# Side chains at the interface: a nanobody against a tetratricopeptide repeat protein

The target, a tetratricopeptide repeat protein from Bacillota: MELFSKKKNEEVAIDELTLQIKAKLDELAEKGSQLEEEEQYEEAIQVWKEALSLIPEPQQFYSETMWFLAAIGDIYFQKRQYEKAHECFDKARGNLSGEGYGNPFVMLRLGECCLEIGDEKNATEYLLRAYMFEGKEIFEPDEDGNDDGKKYFDYLRTHVENIE

The starting binder, a 118-residue nanobody: QGQLVESGGGLVQPGGSLRLSCADAGDVSSHDEMAWYRQAPGKERELVARISRNGITSYADFVKGRFTISRDNAKSTLYLQMNSLKPEDTAMYYCARRSYRKLAKIYWGQGTRVTVSA

Folding the sequences together gives this model.
Amino acid sequence: MELFSKKKNEEVAIDELTLQIKAKLDELAEKGSQLEEEEQYEEAIQVWKEALSLIPEPQQFYSETMWFLAAIGDIYFQKRQYEKAHECFDKARGNLSGEGYGNPFVMLRLGECCLEIGDEKNATEYLLRAYMFEGKEIFEPDEDGNDDGKKYFDYLRTHVENIE
Amino acid sequence: QGQLVESGGGLVQPGGSLRLSCADAGDVSSHDEMAWYRQAPGKERELVARISRNGITSYADFVKGRFTISRDNAKSTLYLQMNSLKPEDTAMYYCARRSYRKLAKIYWGQGTRVTVSA
């Protein structure tokens, strides 16, 4: 999955520039996360969009692209803006190293977005993948009662046999 | 509880070796990305090495084959084997974790000091 990214980084003497970009991306990741914690959601999105703008083309070769797309998409998801969330998570899925397609959270959120926008075929596929990775637990709320996925787990159970 | 604690730093002569460890007392999913960063006095924090959920590693160019990152998911522990140490490697070394549910959020350890001096 990440073999292509690793190989590309190892062959090029631009690691100093790549390191500078990575340092800036880490800074912007933290800044956006702070803003999100302070419930400044639009500001967080803008910071993470700035981060995306620093990633060289083709962006899908970098894990960082998936990080920021998932972060932005999750804000849209929590605000029930499912079309915008779907855009973000579908791009995250498409990271060419297979990283997004192998990420349980990306699969969960993409499947949830698909269901909310009426794409039941893809919803079932992506929710099943999330279940296969993490089981029922990925649909359960966290310690604070957030992120209750019961609706989506119930959907999965009615459309796929042998889901417990 | 999700707090990262580094150990294994110390004073070592040039050419020596150290093995850094990072214990995570919280729930660590095998899907988390883990990394080592360092910060020398007066410099910005910089990535040293990272290891993906699939065990794929990448290293900063300055490592030049001298360091090896590894993880033991059963023990929730991240390692950095540091060989052929140089004075330039003197820094605070930090463990970092990126949760698969909060990909933009970085959880930092408190750091362990590495000093390479004759």
């Amino acid at each position: 999955m990440e073999l292509f990214s690793k190989k590309k980084n190892e062959e090029v003497a631009i690691d100093e520039l790549t390191l500078q970009i990575k340092a800036k991306l880490d800074e912007l990741a933290e800044k956006g996360s702070q803003l999100e914690e302070e419930e400044q959601y639009e500001e967080a999105i803008q910071v993470w969009k700035e981060a995306l703008s620093l990633i060289p083309e083709p962006q899908q070769f970098y894990s960082e692209t998936m990080w920021f797309l998932a972060a932005i998409g999750d804000i849209y998801f929590q605000k029930r803006q499912y079309e915008k969330a779907h855009e973000c998570f579908d791009k995250a899925r498409g990271n060419l190293s297979g990283e997004g397609y192998g990420n349980p959270f990306v699969m969960l959120r993409l499947g949830e977005c698909c269901l909310e926008i009426g794409d039941e075929k893809n919803a079932t596929e992506y929710l099943l993948r999330a279940y296969m990775f993490e089981g029922k637990e990925i649909f359960e709320p966290d310690e604070d009662g957030n992120d209750d996925g019961k609706k989506y787990f119930d959907y999965l159970r009615t459309h796929v046999e042998n889901i417990e | 509880q999700g707090q990262l604690v580094e150990s294994g730093g110390g004073l070592v002569q040039p050419g020596g070796s150290l093995r850094l460890s990072c214990a995570d007392a919280g729930d660590v999913s095998s899907h988390d990305e883990m990394a080592w960063y360092r910060q020398a006095p007066g410099k910005e924090r910089e990535l040293v090495a990272r290891i993906s959920r699939n065990g794929i590693t990448s290293y900063a160019d300055f490592v030049k084959g001298r360091f090896t990152i590894s993880r033991d998911n059963a023990k929730s522990t991240l390692y950095l084997q540091m060989n052929s140490l140089k004075p330039e490697d003197t820094a605070m070394y930090y463990c970092a974790r990126r949760s698969y549910r909060k990909l933009a959020k970085i959880y930092w350890g408190q750091g362990t000091r590495v000093t390479v001096s004759a």

Residues are numbered sequentially along each chain, not by an antibody scheme. Every structure and outcome here is computed, and none is measured.

The site is largely helical, with nonpolar patches set among acidic residues. The binder's CDR3 loop places L103 against target M66 and W67, A104 against target W48, and Y100 against target P104 and F105. Its basic residues R98, R101, K102 and K105 form salt bridges with target D26, D147, E36 and E37, respectively. CDR1, CDR2 and the framework add contacts around them.

Each mutant is made from, and compared with, the working design, meaning the best variant so far. All swaps are in the binder.

## 1. T57→H and A104→L

Together, T57→H and A104→L leave predicted affinity about the same. Neither residue at position 57 holds a lasting contact. A104 touches target W48 and hydrogen-bonds through its backbone to target S33. Leucine loses that bond but extends the packing to target A29, W67, F68 and A71. The binder also moves, breaking the salt bridges of its R98 and R101, which may cancel the benefit. The starting sequence remains the working design.

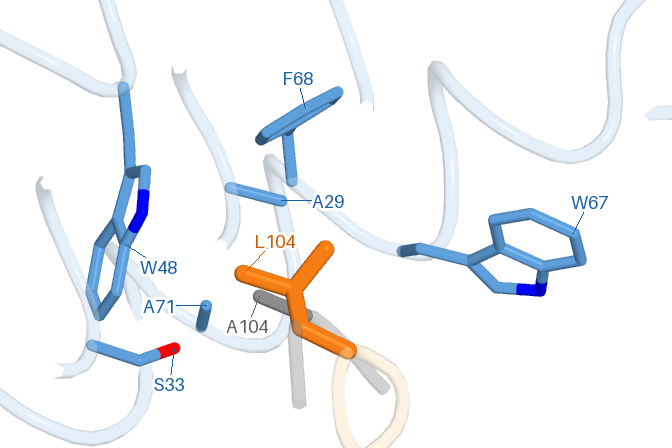
A104→L, with the old side chain in gray, the new one in orange, and target residues including S33, W48 and W67 in blue. The close-ups each come from a single predicted structure, whose polar contacts are dashed; the text goes by what most predictions agree on, which may be fewer bonds.

## 2. R53→W and L103→G

The mutant carrying R53→W and L103→G is about as likely to bind, by the model, and is set aside. R53 hydrogen-bonds to the backbone of target E99 and G102, whereas tryptophan simply rests against G102. Glycine gives up leucine's contact with target M66 and only grazes W67. Both swaps could be neutral, or one could offset the other.

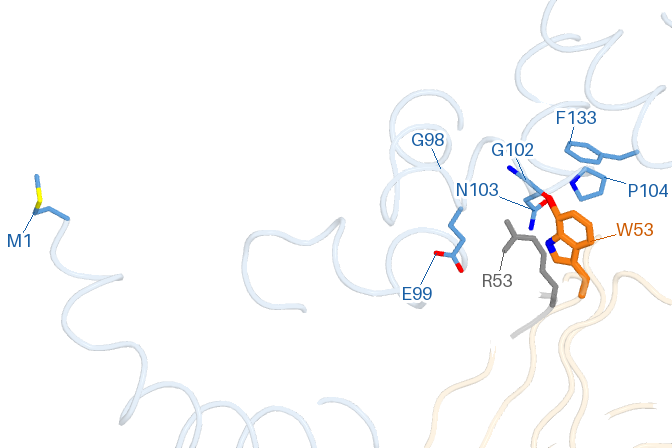
R53→W beside target E99, G102 and P104.

## 3. Y100→M

Y100→M brings a predicted loss. Tyrosine lies against target P104 and F105, while methionine keeps F105 and exchanges P104 for I138. The binder repositions, and its W108 loses a hydrogen bond to target E30. A flat ring probably fits the proline and phenylalanine surface better than a flexible chain does. Y100 stays.

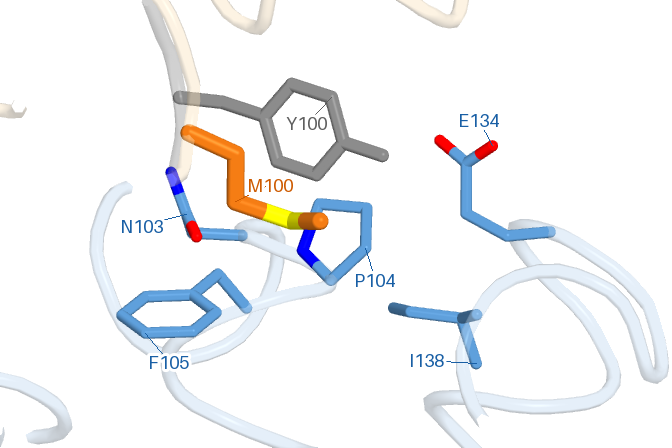
Y100→M with target P104, F105 and I138.

## 4. N54→D

With N54→D, predicted affinity increases. Neither asparagine nor aspartate makes a persistent contact with the target, so direct contacts do not explain the result. Elsewhere, binder H31 gains packing against target F133, which may reflect an indirect adjustment of the loops. D54 enters the working design.

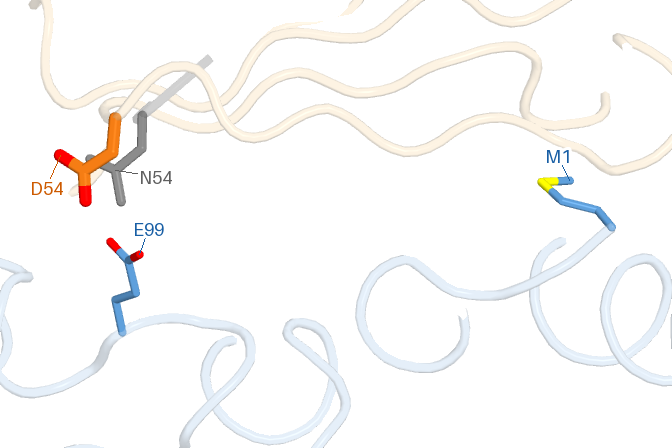
N54→D, shown with target M1 and E99.

## 5. L103→I

L103→I makes a poorer predicted binder. Leucine touches target M66 and W67, while isoleucine touches W67 and A70. The binder settles differently, separating its H31 from target F133 and its D61 from target D15. Isoleucine is the same size as leucine but branches nearer the backbone, so shape is the likely difficulty. Leucine is kept.

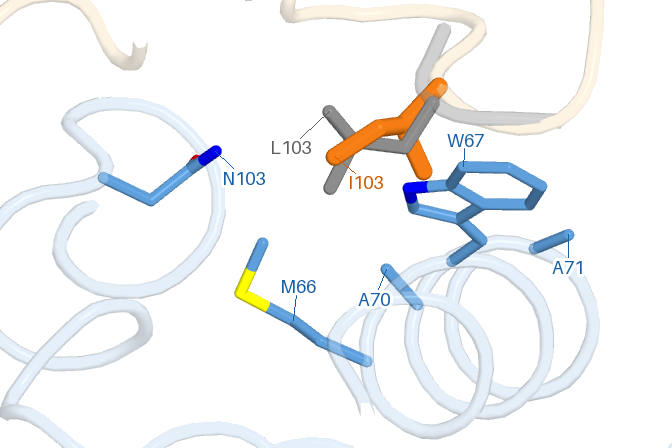
L103→I among target M66, W67 and A70.

## 6. E33→D and L103→G

Predicted affinity decreases when E33→D is combined with L103→G. Aspartate forms a hydrogen bond to target W67, which glutamate only brushes, but glycine again surrenders most of leucine's packing. As the binder moves, its H31, Y100 and W108 lose packing against target F133, P104 and E30, respectively. The missing leucine is a plausible cause, though mutant 2 tolerates the same swap with a different partner, so neither change can be blamed alone. Both are dropped.

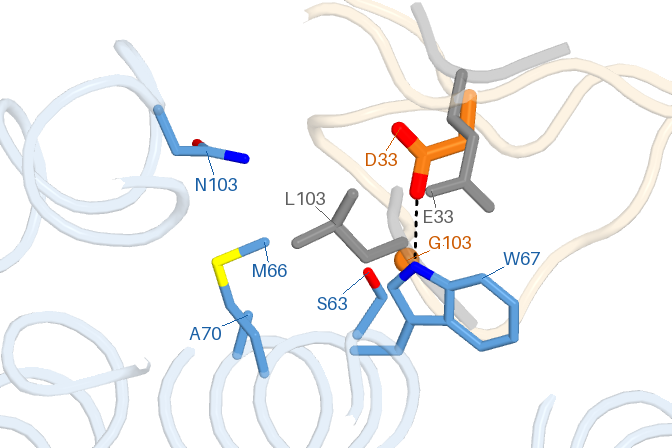
L103→G and E33→D near target S63, M66 and W67.

## 7. R53→Y and Y59→L

Pairing R53→Y with Y59→L gives a predicted gain. Arginine's hydrogen bond to the backbone of target G102 gives way to tyrosine packing against that residue. Glycine leaves its backbone exposed, offering a surface that can suit a ring. Position 59 has no stable contact before or after. Binder S29 gains a hydrogen bond to target E134, while binder H31 stops packing there. The credit cannot be divided between the swaps, and both are carried forward.

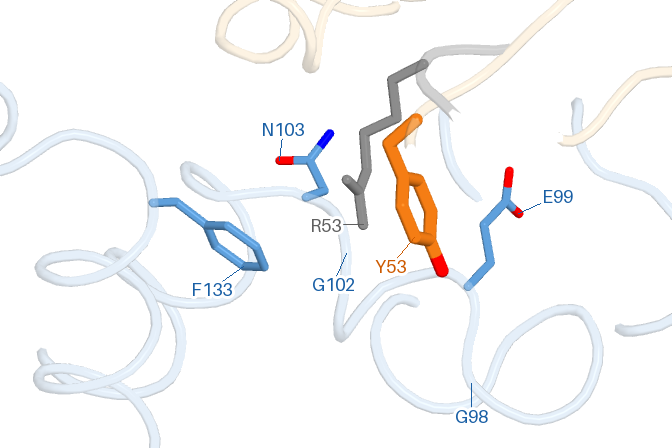
R53→Y beside target E99, G102 and F133.

## 8. L103→A

The L103→A mutant is less likely to bind, by the model. Alanine still meets target W67 but falls short of M66. A methyl group buries much less nonpolar surface than leucine's side chain, which probably accounts for the difference. The working design retains L103.

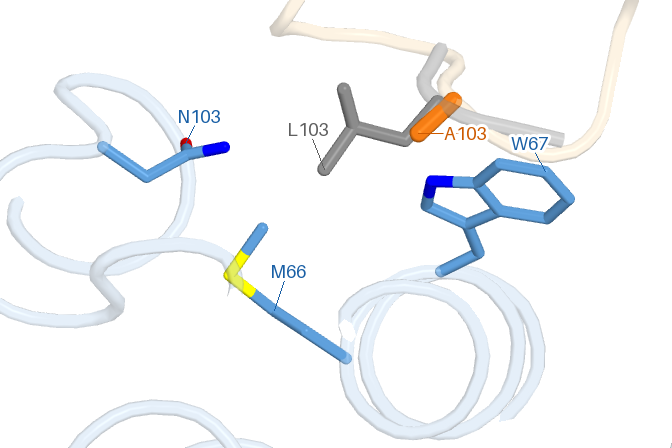
L103→A with target M66, W67 and N103.

## 9. R50→G

R50→G yields a better predicted binder. Arginine's salt bridge to target E64 disappears, glycine makes no lasting contact in its place, and binder L103 leaves target M66. In return, binder L47 and A60 close against target L19, and binder D61 forms a backbone hydrogen bond with target I14.

Removing a long side chain may let this face of the nanobody fit more closely against the target's N-terminal segment. A salt bridge can be worth less than the contacts its bulk prevents. G50 joins the working design.

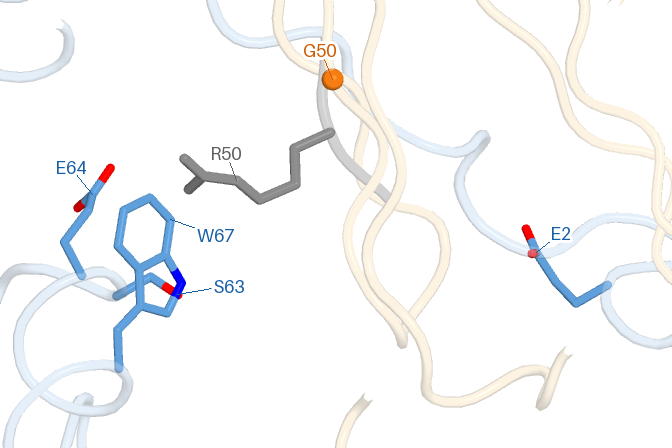
R50→G near target S63, E64 and W67.

## 10. H31→G

After H31→G, predicted affinity decreases. Histidine sits against target P104 and F133 and hydrogen-bonds to E134, and glycine preserves none of this. Binder I56 picks up target E10, while binder R101 exchanges its salt bridge to target D147 for a hydrogen bond to the backbone of target I138. These additions apparently cannot replace a ring that supplies both packing and polar contact, so H31 stays.

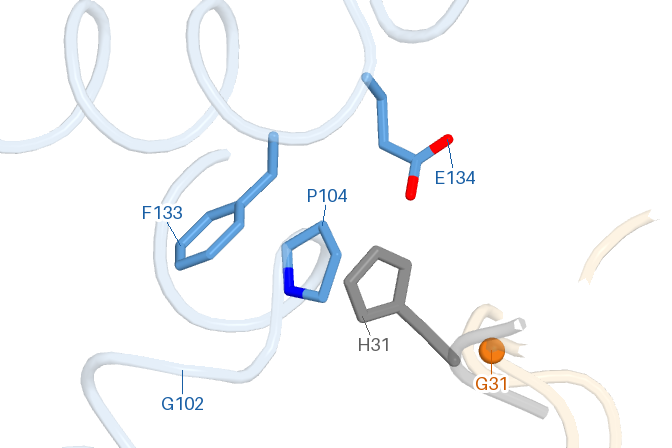
H31→G with target P104, F133 and E134.

## 11. E33→R

E33→R produces no clear change in predicted affinity. In the working design, E33 hydrogen-bonds to target W67 but lies near the like charge of target E99. Arginine leans on W67 and forms a salt bridge with E99. However, binder Y53 loses its contact with E99, and binder R101 again trades target D147 for the I138 backbone. The better charge match seems to be offset nearby, and E33 is retained.

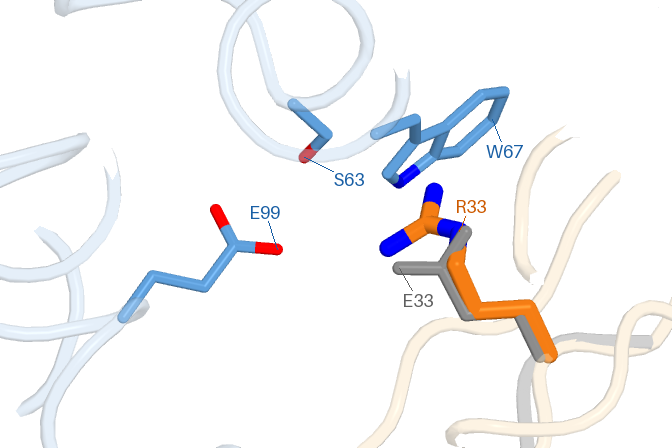
E33→R beside target S63, W67 and E99.

## 12. L103→M

L103→M gives a comparable predicted binder. Leucine now touches only target W67, and methionine reaches M66 as well. Binder Y100 and R101 gain contacts with target I138, while binder T57 loses its hydrogen bonding to target E10. A long, flexible, nonpolar chain appears to be an acceptable substitute, but it shows no advantage and is not adopted.

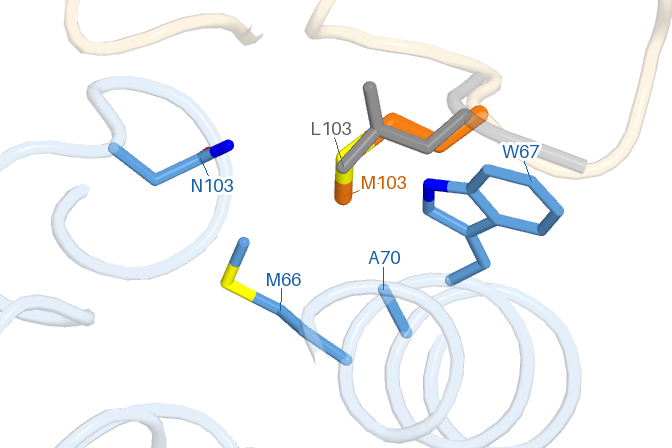
L103→M among target M66, W67 and A70.

## 13. R98→M and A104→F

Combining R98→M with A104→F causes a large predicted loss. Beforehand, R98 forms a salt bridge with target D26 and lies along W67, while A104 contacts target S33 and W48. The mutant cannot be placed reliably on the target, so its new contacts are unknown. Methionine removes a charge and phenylalanine may overfill the space around alanine, but either or both could be responsible. Neither swap is kept.

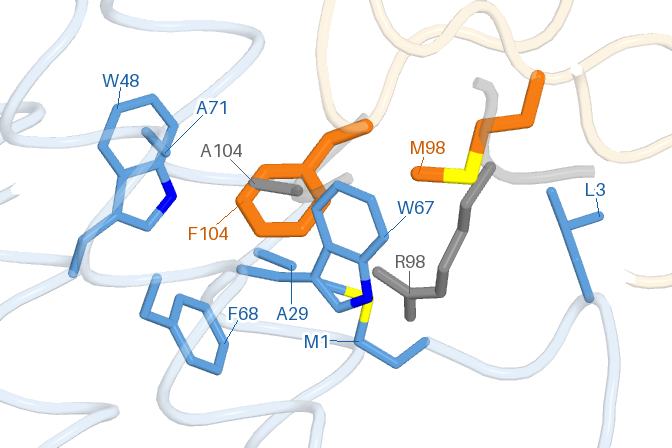
A104→F and R98→M, shown with target A29, W48, W67 and F68.

## 14. L103→E

By the model, L103→E makes the nanobody less likely to bind. Glutamate touches target W67 just as leucine does. Binder Y53 loses target E99, and binder R101 gains a hydrogen bond to the backbone of target I138. The probable cost is stripping water from a charged group beside an aromatic surface, even though the contact itself survives. Leucine remains.

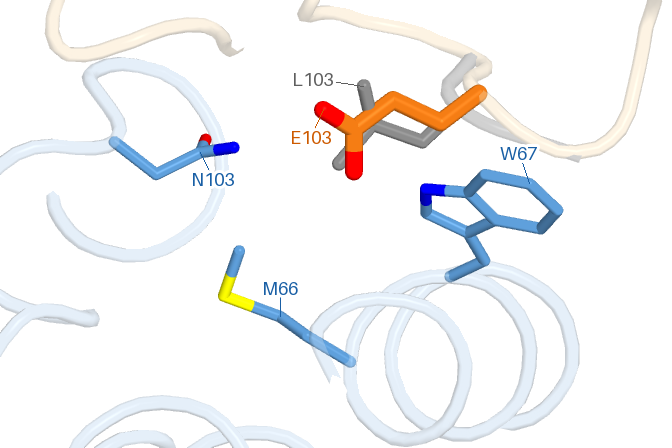
L103→E with target M66, W67 and N103.

## 15. L59→F

Predicted affinity holds about level with L59→F. In the present working design, L59 rests against target E11 and forms backbone hydrogen bonds with target V12 and I14, as neighbouring β-strands do. Phenylalanine preserves all of these. Binder Y100 gains target I138, while binder T57 loses a backbone bond to target E10. The ring offers no evident benefit, so L59 stays.

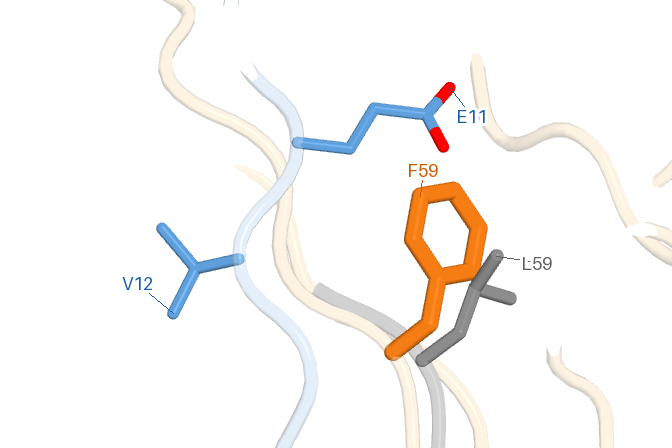
L59→F beside target E11 and V12.

## 16. L59→K

L59→K is neither a predicted gain nor a loss. Lysine keeps leucine's packing and backbone bonds and adds a salt bridge to target E11. Leucine, phenylalanine and lysine fare alike, suggesting that the backbone does most of the work at this position. The working design is unchanged.

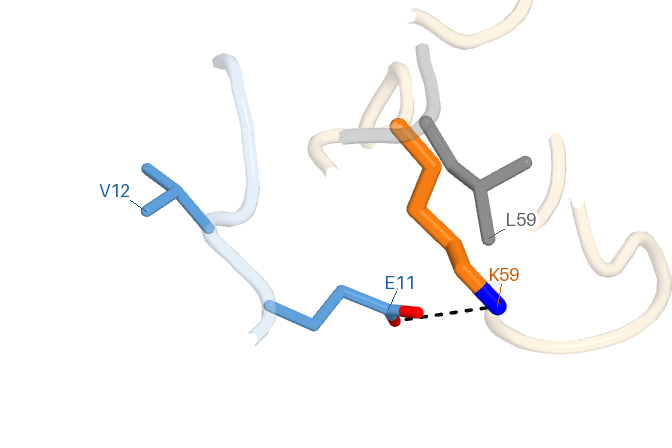
L59→K beside target E11 and V12.

## The resulting design

The best design of the series: QGQLVESGGGLVQPGGSLRLSCADAGDVSSHDEMAWYRQAPGKERELVAGISYDGITSLADFVKGRFTISRDNAKSTLYLQMNSLKPEDTAMYYCARRSYRKLAKIYWGQGTRVTVSA

It carries R50→G, R53→Y, N54→D and Y59→L, and is a far better predicted binder than the starting sequence.

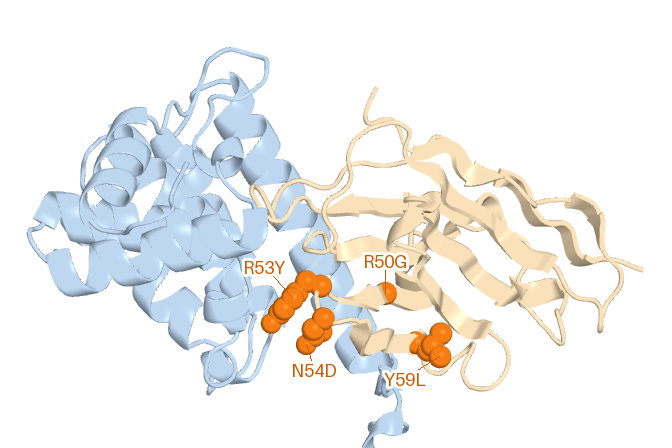
The whole final complex, with the target in pale blue, the binder in pale orange, and side chains that differ from the start as orange spheres.

## What this target wants from a binder

The predictions favor a CDR3 that combines nonpolar packing with positive charge. Binder position 100 does better with tyrosine than methionine against target P104 and F105. Position 103 suits leucine or methionine against target W67, while isoleucine, alanine and glutamate each lower predicted affinity. Alanine suffices at 104. Binder R98, R101, K102 and K105 pair with target acids, and framework Y37 and W108 meet target D26 and E30, although none of these is tested alone.

Outside CDR3, the predictions favor histidine at binder position 31, against target P104, F133 and E134. They also favor glycine at 50, with which binder T57, L59 and D61 pair backbone to backbone along target E10 to I14. The side chain at 59 can then vary. Tyrosine at 53 lies against target E99 and G102, though its support comes from a paired swap, and aspartate at 54 helps without a lasting contact.

The changes to avoid are removing the rings at 31 or 100, putting a small, β-branched or acidic residue at 103, and combining loss of R98 with a bulky ring at 104. Extra salt bridges from 33 or 59 bring no predicted gain, so each new contact is best judged together with what happens across the rest of the interface.